The target is a DUF4174 domain-containing protein from Ferruginibacter sp.

Target sequence: MNQMIFFSTMIVCLSGIVSSDTDKRQLLLFTQNKDTGLAEKQLAIWTEAQAEMQERDLTITVIAGNELLYKKYKVDSQTDFTVILLGKDGIEKLRTQNLLTANKLFALIDAMPMRRQEMRKKEKNQ

Starting binder sequence: SDEERVKYIEGLIQRLFKAIEEGDREKQKKLLKKIEREMRESGLFSKEFIDVYMRFLRRLMKAFSQ

This is the structural model for those sequences.
């Protein structure tokens, strides 16, 4: 189902800055830009869920053609596609070479103690 | 500055999303070309990143075509 209202806000960060203590959880998408289509499919999946992504303070950084970041995060340069989730503390929470669905991502985040605390604070500030 | 260039490009992308929502194919084509040009001229993005991101935008345009 294609709903154009899902494009109201952009969640893909173009700044290229990765890994610091921030108010954001970071999805690092490493791609070798092979003609598999996985990177663009992954981005489309997350963009279609952008309201829920933003509610969880998620941002996306695409890493292509950056050998220093591949080394820093120990991503195999022979693998076409890798996704890493960093918590707000900058610590790696998930690493996969498969597409990461929005439902799986949200289930993982919603189980985290920091996320549960955030949800409790939002209820108090009604 | 580099931050100003990135924010300008982000603005163009937001305008593209709005053109997709409106079904304005002519505006979509113009904005897509401008986004690619601005990314390449900025020097802030690798060729690989630009290629992936532009394929992503084209995929969105195709998925939401009228």
């Amino acid at each position: 189902m294609n709903q154009m209202i899902f494009f109201s806000t952009m969640i893909v960060c173009l700044s290229g800055i990765v890994s610091s203590d921030t108010d954001k959880r970071q999805l690092l998408l490493f791609t070798q830009n092979k003609d598999t289509g996985l990177a663009e499919k992954q981005l489309a999946i997350w963009t279609e869920a952008q309201a829920e992504m933003q509610e969880r303070d998620l941002t996306i950084t695409v890493i292509a053609g950056n050998e220093l970041l591949y080394k820093k995060y120990k991503v195999d340069s022979q693998t076409d596609f890798t996704v890493i989730l960093l918590g707000k503390d900058g610590i790696e929470k998930l690493r996969t070479q498969n597409l990461l669905t929005a439902n799986k991502l949200f289930a993982l985040i919603d189980a985290m103690p920091m996320r549960r605390q955030e949800m409790r604070k939002k209820e108090k500030n009604q | 500055s580099d931050e100003e260039r990135v924010k300008y490009i982000e603005g163009l992308i937001q305008r593209l999303f709005k053109a997709i929502e409106e079904g304005d194919r002519e505006k979509q084509k113009k904005l897509l070309k401008k986004i690619e040009r601005e990314m390449r001229e900025s020097g802030l993005f690798s060729k690989e990143f630009i290629d992936v991101y532009m394929r992503f935008l084209r995929r969105l345009m195709k998925a939401f075509s009228q």

All structures and binding effects described here are computer predictions, not measurements.

## Step 1

Binder Ile20 and Glu21 touch target Met4, with Glu21 also reaching Phe7. Binder Phe49 rests on target Leu14 and Val62, and binder Phe56 on target Glu40, Leu43, Ala44 and Thr47. What does I20P/E21Q/F49Y/F56W do?

Predicted affinity is far lower, and no reliable pose emerges. Proline may disrupt the binder's first helix, though the other substitutions could contribute.

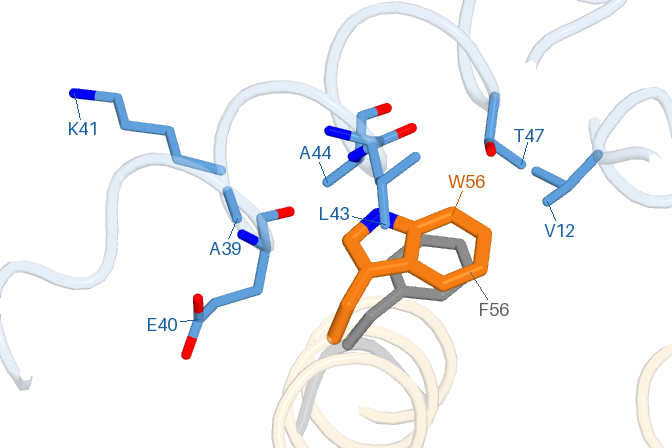
F56W on the earlier pose near target Glu40, Leu43 and Ala44, with the old side chain gray, the new one orange and target residues blue. In every panel, a dashed line is a polar contact in that particular model; the discussion ignores those that don't recur across predictions.

## Step 2

Neither Lys18 nor Ala63 of the binder makes steady contact with the target. How does K18E/A63Y compare with the starting design?

It ranks lower, and its placement is uncertain. Contacts do not explain why, and the charge reversal cannot be separated from the added ring.

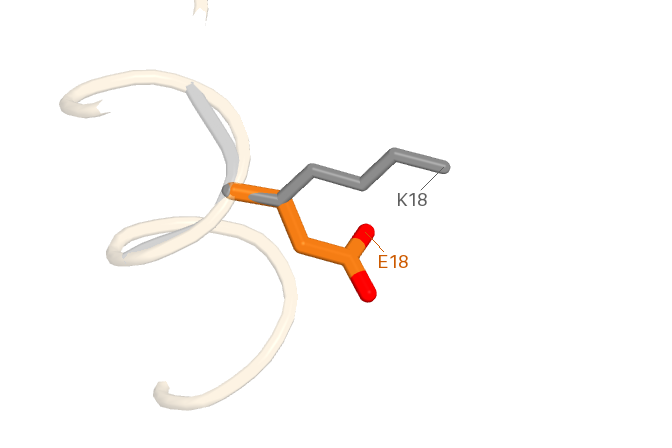
K18E on the earlier pose, with no target residue close enough to draw.

## Step 3

Binder Glu10 touches target Met10 and Leu14, binder Phe17 meets target Phe7, and binder Met39 grazes target Leu14. Binder Phe56 lies against the target helix carrying Leu43. What follows from E10D/F17Y/M39N/F56Y?

The set is expected to reduce affinity greatly, and the complex has no dependable model. Three nonpolar side chains gain polar groups, which may be costly to bury.

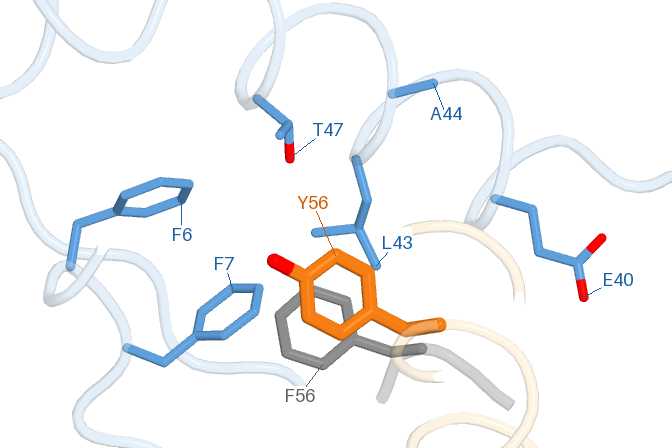
F56Y near target Phe7, Leu43 and Ala44.

## Step 4

Binder Val6 and Glu10 both meet target Leu14, binder Glu22 has no regular partner, and binder Phe56 covers target Leu43 and Ala44. Where does V6M/E10L/E22Q/F56Q rank?

It ranks far lower, without a trustworthy pose. Trading an aromatic ring for a polar amide is a plausible cause, but it is not tested alone.

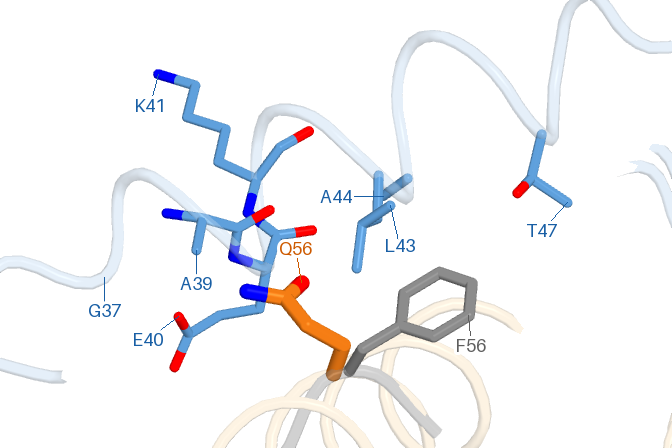
F56Q on the earlier pose near target Glu40, Leu43 and Ala44.

## Step 5

Binder Gln14 brushes target Met10, and binder Phe49 sits against target Leu14 and Val62. Binder Lys47 and Ala63 have no steady contacts. What is the effect of Q14K/K47E/F49A/A63Y?

Predicted affinity is higher, and this variant becomes the current lead. Binder Tyr63 lies on target Glu40, Lys41 and Ala44, and binder Lys14 grazes target Ser8, Met10 and Ile11. Binder Glu47 and Ala49 make no lasting contact.

The pose shifts: binder Glu10 now hydrogen-bonds to the backbone of target Leu14, and binder Phe56 moves to target Thr31 and Val62. Removing one ring and adding another may permit a better seating, although A63Y also appears in the lower-ranked step 2.

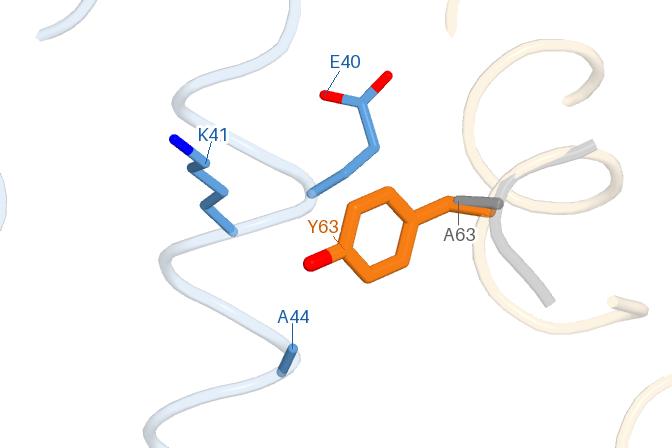
A63Y beside target Glu40, Lys41 and Ala44, with the old binder laid onto the new pose.

## Step 6

In the current lead, Phe56 covers target Thr31 and Val62, while binder Phe64 contacts target Phe7, Leu43 and Ala44. How does F56M/F64R fare?

It is expected to reduce affinity sharply, and no convincing pose is found. Both rings disappear and a charge faces a hydrophobic patch, either of which could be responsible.

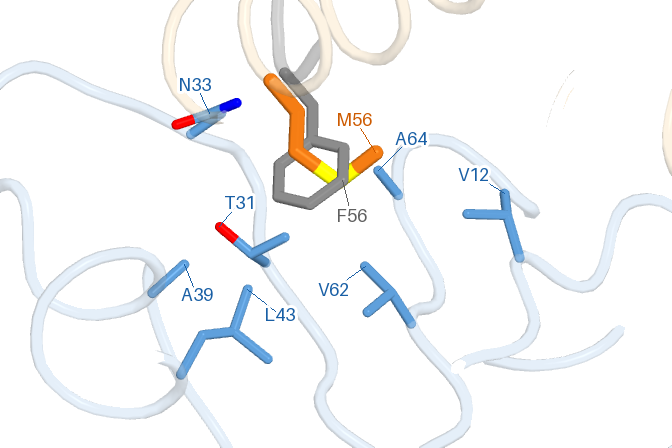
F56M near target Thr31, Leu43 and Val62.

## Step 7

Binder Val6 touches target Leu14 and Ser15, and binder Met39 only just reaches that leucine. What happens with V6L/M39L?

The pair ranks higher and is carried forward. Binder Leu6 keeps both partners, while binder Leu39 makes fuller contact with target Leu14. Binder Glu21 also gains a hydrogen bond to the backbone of target Phe6. Leucine favors helices and may fit more snugly here, but neither substitution can be credited alone.

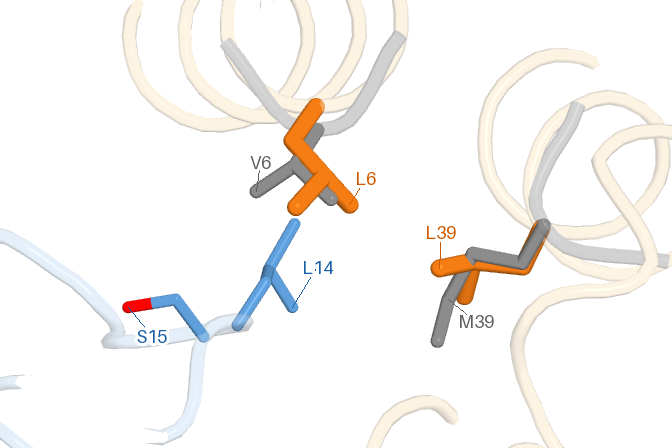
V6L/M39L beside target Leu14 and Ser15.

## Step 8

Binder Leu39 contacts target Leu14, and binder Glu47 has no steady partner. Binder Phe56 meets target Thr31, Val62 and Ala64, and binder Phe64 meets target Phe6, Leu43 and Ala44. How does L39M/E47K/F56I/F64L compare?

Predicted affinity is much lower than for the current lead. The pose shifts, with binder Ile56 on target Ala39 and Glu40 and binder Leu64 barely reaching target Glu48. Binder Met39 and Lys47 have no stable contacts. Smaller aliphatic side chains may fail to fill the rings' places, though the two reversions complicate that reading.

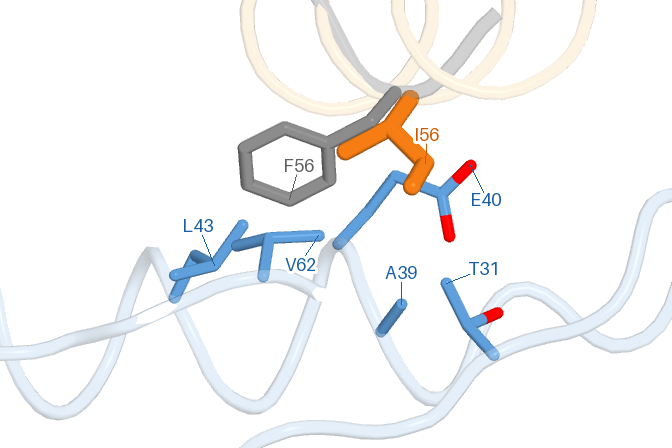
F56I among target Thr31, Ala39, Glu40 and Val62, with the old binder laid onto the new pose.

## Step 9

Binder Val52 rests on target Ala64, whereas binder Leu57 makes no consistent target contact. What does V52A/L57Y do?

The variant ranks far below the current lead. Binder Ala52 hydrogen-bonds through its backbone to target Asn33, which loses its bond to binder Asp51, and binder Tyr57 only skims target Val12. Lost valine packing or crowding by the tyrosine could account for the drop.

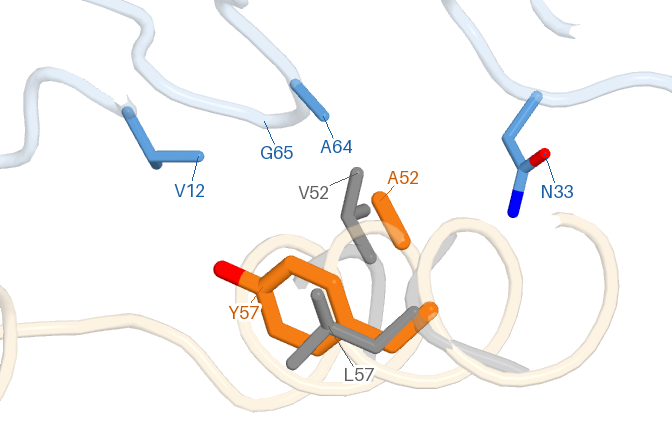
V52A/L57Y near target Val12, Asn33 and Ala64.

## Step 10

Phe45, in a binder loop, touches target Leu14, and binder Phe56 lies over target Thr31, Val62 and Ala64. What is expected of F45T/F56W?

Predicted affinity is far lower, and the binder cannot be placed reliably. Threonine offers less nonpolar surface, and tryptophan may be too large for its site.

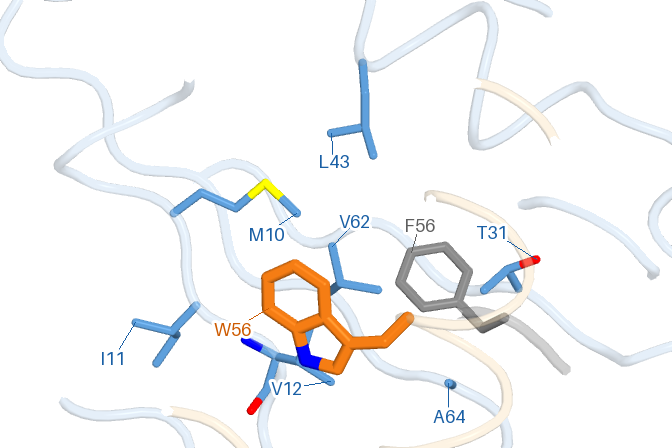
F56W on the earlier pose near target Thr31, Leu43 and Val62.

## Step 11

Binder Tyr63 spans target Glu40, Lys41 and Ala44. How does Y63L alone affect the design?

It is expected to reduce affinity greatly. Of those target partners, the leucine keeps only Glu40. This isolated substitution suggests that the broad tyrosine ring matters, probably by covering both the alanine and the nonpolar stems of the charged side chains.

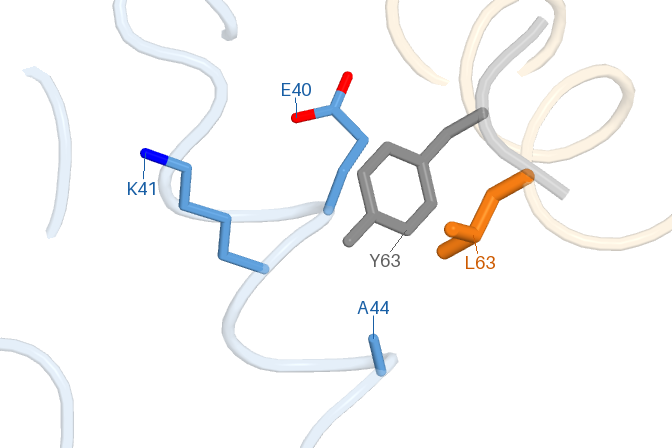
Y63L beside target Glu40, Lys41 and Ala44.

## Step 12

Binder Arg55 leans against target Asn33. Where does R55V rank?

It ranks far lower. The valine still touches target Asn33, so local contacts do not explain the result, although distant binder Glu21 loses its hold on target Phe6. Valine's weaker helix preference or the lost positive charge may be involved.

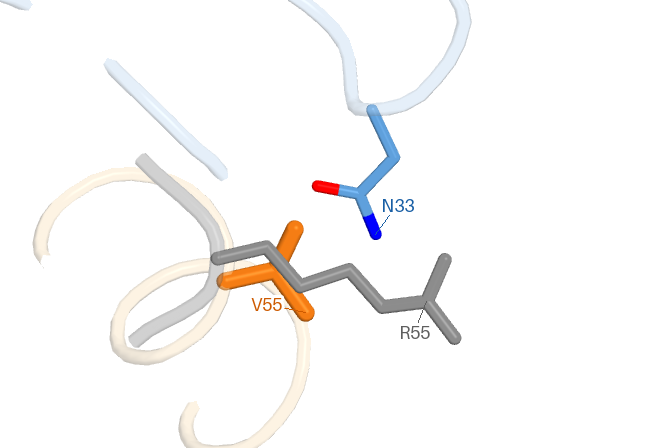
R55V beside target Asn33.

## Step 13

Binder Tyr53 contacts target Val12, Leu14 and Ala64. What does Y53I bring about?

Predicted affinity is far higher, making this the current lead. The isoleucine only lightly touches target Leu14, Ala64 and Gly65. Binder Ala49 and Val52 gain contact with target Gly65, while binder Ile13 and Leu39 lose target Leu14. Removing the bulky ring may let the third helix settle against the target loop, though contacts alone hardly explain so large a gain.

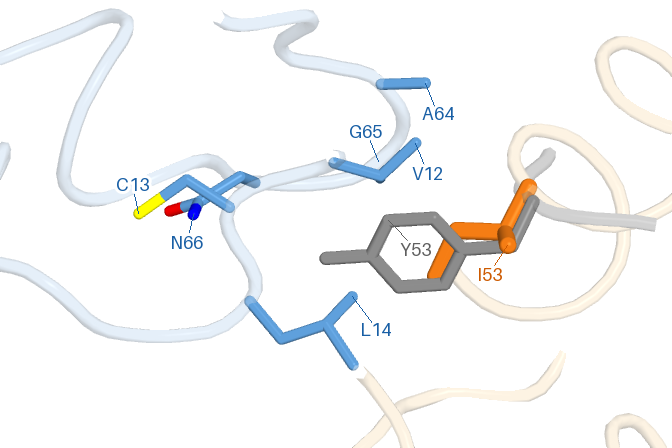
Y53I near target Val12, Leu14, Ala64 and Gly65.

## Step 14

Binder Phe56 sits on target Thr31 and Val62. What is the effect of F56Y, which adds just a hydroxyl?

It is expected to reduce affinity substantially. The tyrosine keeps target Val62 but exchanges Thr31 for Asn33 and Leu43. Hydrogen bonds from binder Asp51 to target Asn33 and from binder Arg59 to target Thr31 vanish. The site seems closely fitted to phenylalanine, consistent with every variant that replaces it ranking far lower.

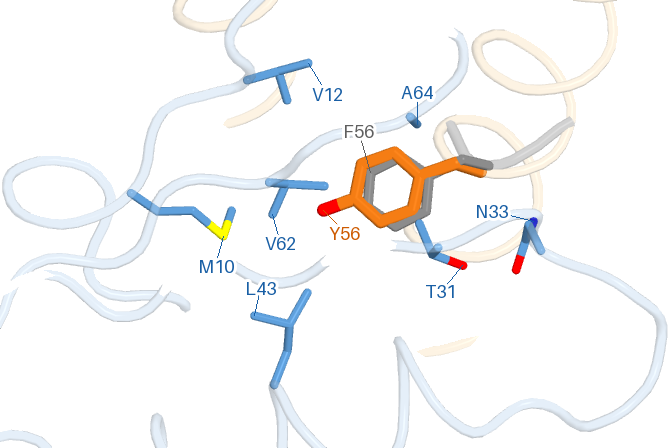
F56Y among target Thr31, Asn33, Leu43 and Val62.

## Step 15

Binder Ile20 grazes target Met4, binder Ala49 touches target Gly65, and binder Val52 covers target Ala64 and Gly65. Binder Arg59 hydrogen-bonds to target Thr31 and the Gln32 backbone, and forms salt bridges with Asp35 and Glu40. How does I20L/A49K/V52S/R59E fare?

It ranks far below the current lead, despite new contacts. Binder Leu20 packs against target Met4 and Phe7, binder Lys49 pairs with target Glu67, and binder Ser52 bonds to the target Gln32 backbone. However, binder Glu59 loses the arginine's network and puts a negative charge beside target Glu40. That repulsion is a likely, though unisolated, cause.

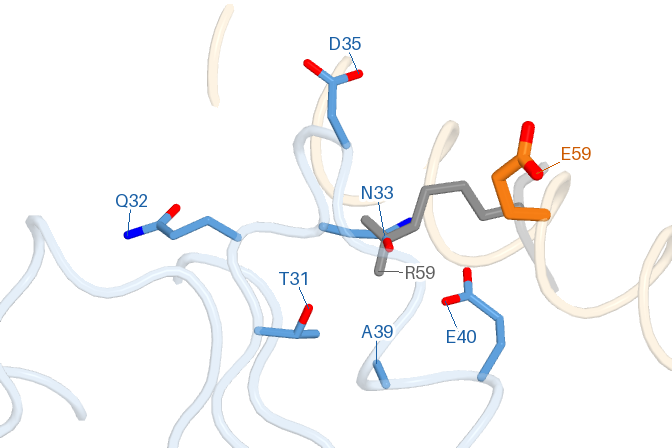
R59E near target Thr31, Gln32, Asp35 and Glu40.

## Step 16

Binder Phe17 lies among target Phe7, Met10 and Val12. Binder Glu21, Ala49 and Arg55 touch target Ile5, Gly65 and Asn33, respectively. What follows from F17N/E21P/A49L/R55H?

Predicted affinity is much lower, with no credible pose. Asparagine is a poor match for a greasy patch and proline can distort a helix, but their shares are unknown.

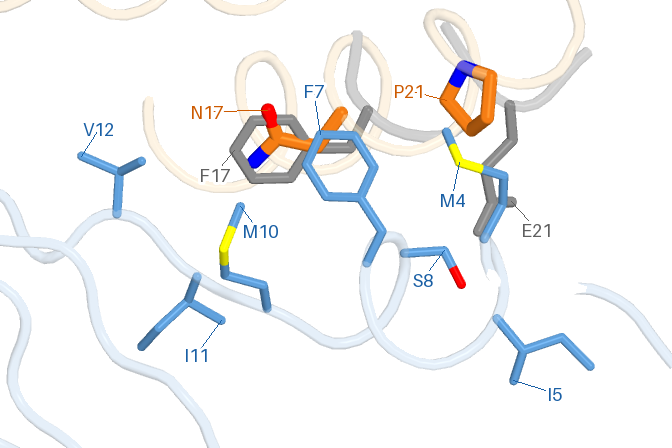
F17N/E21P on the earlier pose near target Ile5, Phe7, Met10 and Val12.

## Step 17

Binder Leu6 meets target Leu14 and Ser15, and binder Glu21 meets target Ile5. Binder Ile53 brushes target Leu14, Ala64 and Gly65, while binder Tyr63 covers target Glu40, Lys41 and Ala44. Where does L6I/E21R/I53L/Y63R rank?

It ranks far lower, and the modelled arrangement is unreliable. Losing the tyrosine ring fits the result of step 11, although the other substitutions may add to the cost.

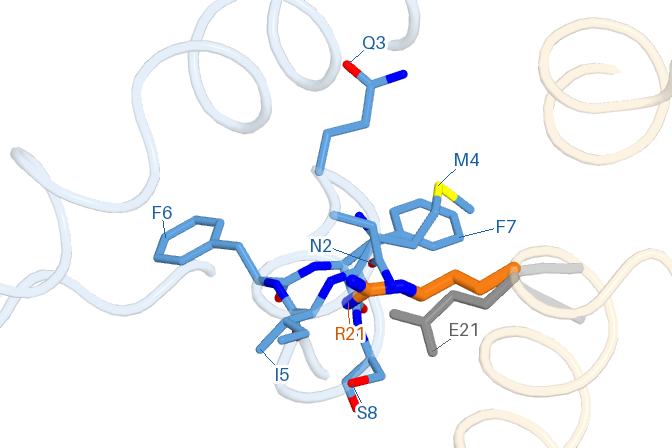
E21R on the earlier pose near target Met4, Ile5 and Phe7.

## Step 18

Binder Glu10 bonds to the backbone of target Leu14, a residue that binder Phe45 also touches. Binder Glu21 meets target Ile5, and binder Phe64 meets target Phe7, Leu43 and Ala44. What does E10Q/E21N/F45N/F64L do?

The combination is expected to reduce affinity greatly. Binder Gln10 bonds to the target Val12 backbone instead, and binder Asn21 moves to target Met4. Binder Asn45 scarcely reaches target Leu14, and binder Leu64 retains only target Phe7. Thinner hydrophobic packing at both former phenylalanines is a reasonable explanation.

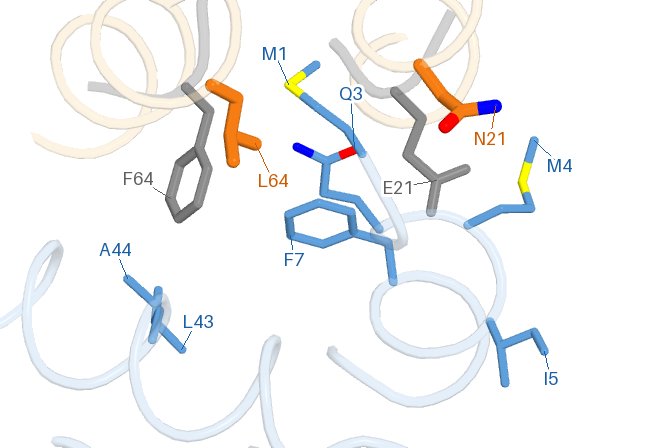
E21N/F64L near target Met4, Ile5, Phe7, Leu43 and Ala44.

## Step 19

Binder Val52 nestles against target Ala64 and Gly65. How does V52Y compare with the current lead?

Predicted affinity is far lower. The tyrosine contacts target Asn33 instead, and that residue's hydrogen bond with binder Asp51 is lost. The ring is probably too large for the valine's seat, while the alanine and serine tried earlier may be too small to fill it.

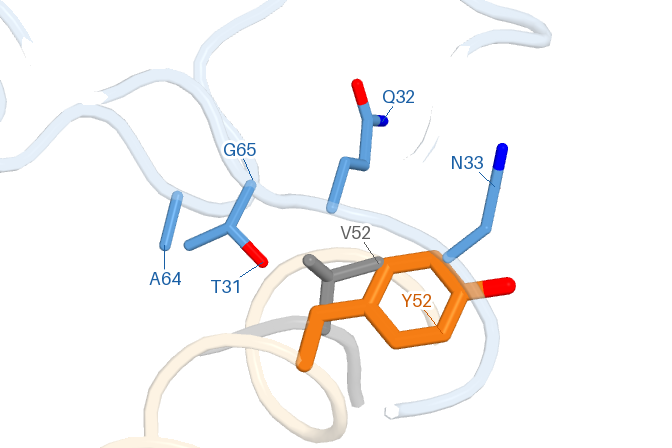
V52Y near target Asn33, Ala64 and Gly65.

## What this target wants

The best design comes from step 13 and carries V6L/Q14K/M39L/K47E/F49A/Y53I/A63Y. It ranks far higher than the start, and its interface is predicted with confidence.

Final binder sequence: SDEERLKYIEGLIKRLFKAIEEGDREKQKKLLKKIERELRESGLFSEEAIDVIMRFLRRLMKYFSQ

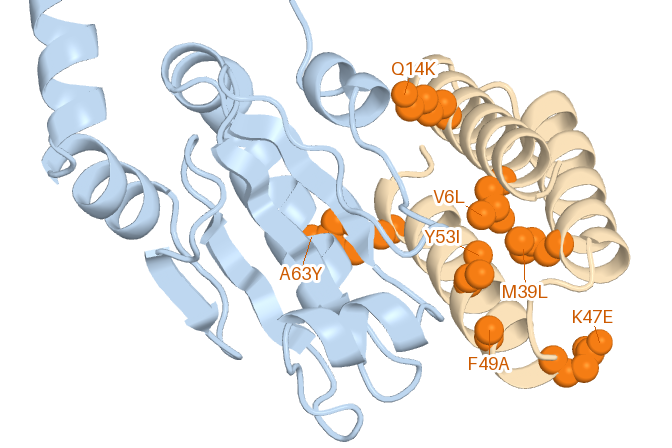
The final complex, with the target pale blue, the binder pale orange and side chains that differ from the start as orange spheres.

The predictions favor nonpolar cover for the target stretch from Phe7 to Leu14, supplied by binder Leu6, Ile9, Ile13, Phe17 and Phe45, with binder Glu10 bonding to the target backbone. On the binder's third helix they favor aromatic rings: Phe56 over target Thr31 and Val62, Tyr63 across target Glu40, Lys41 and Ala44, and Phe64 against target Phe7, Leu43 and Ala44. Near target Ala64 and Gly65, they prefer the compact binder side chains Ala49, Val52 and Ile53.

At the polar edge, the favored design keeps binder Asp51 and Arg55 beside target Asn33, and binder Arg59 paired with acidic target Asp35 and Glu40. Single substitutions support binder Val52, Ile53, Arg55, Phe56 and Tyr63 most directly, while the other preferences rest on grouped changes or modelled contacts. On the binder, the predictions argue against tyrosine at 52 or 53, replacing the ring at 56 or 63, and valine at 55. Less certainly, they disfavor a negative charge at 59, polar replacements for interface phenylalanines, and proline in the first helix.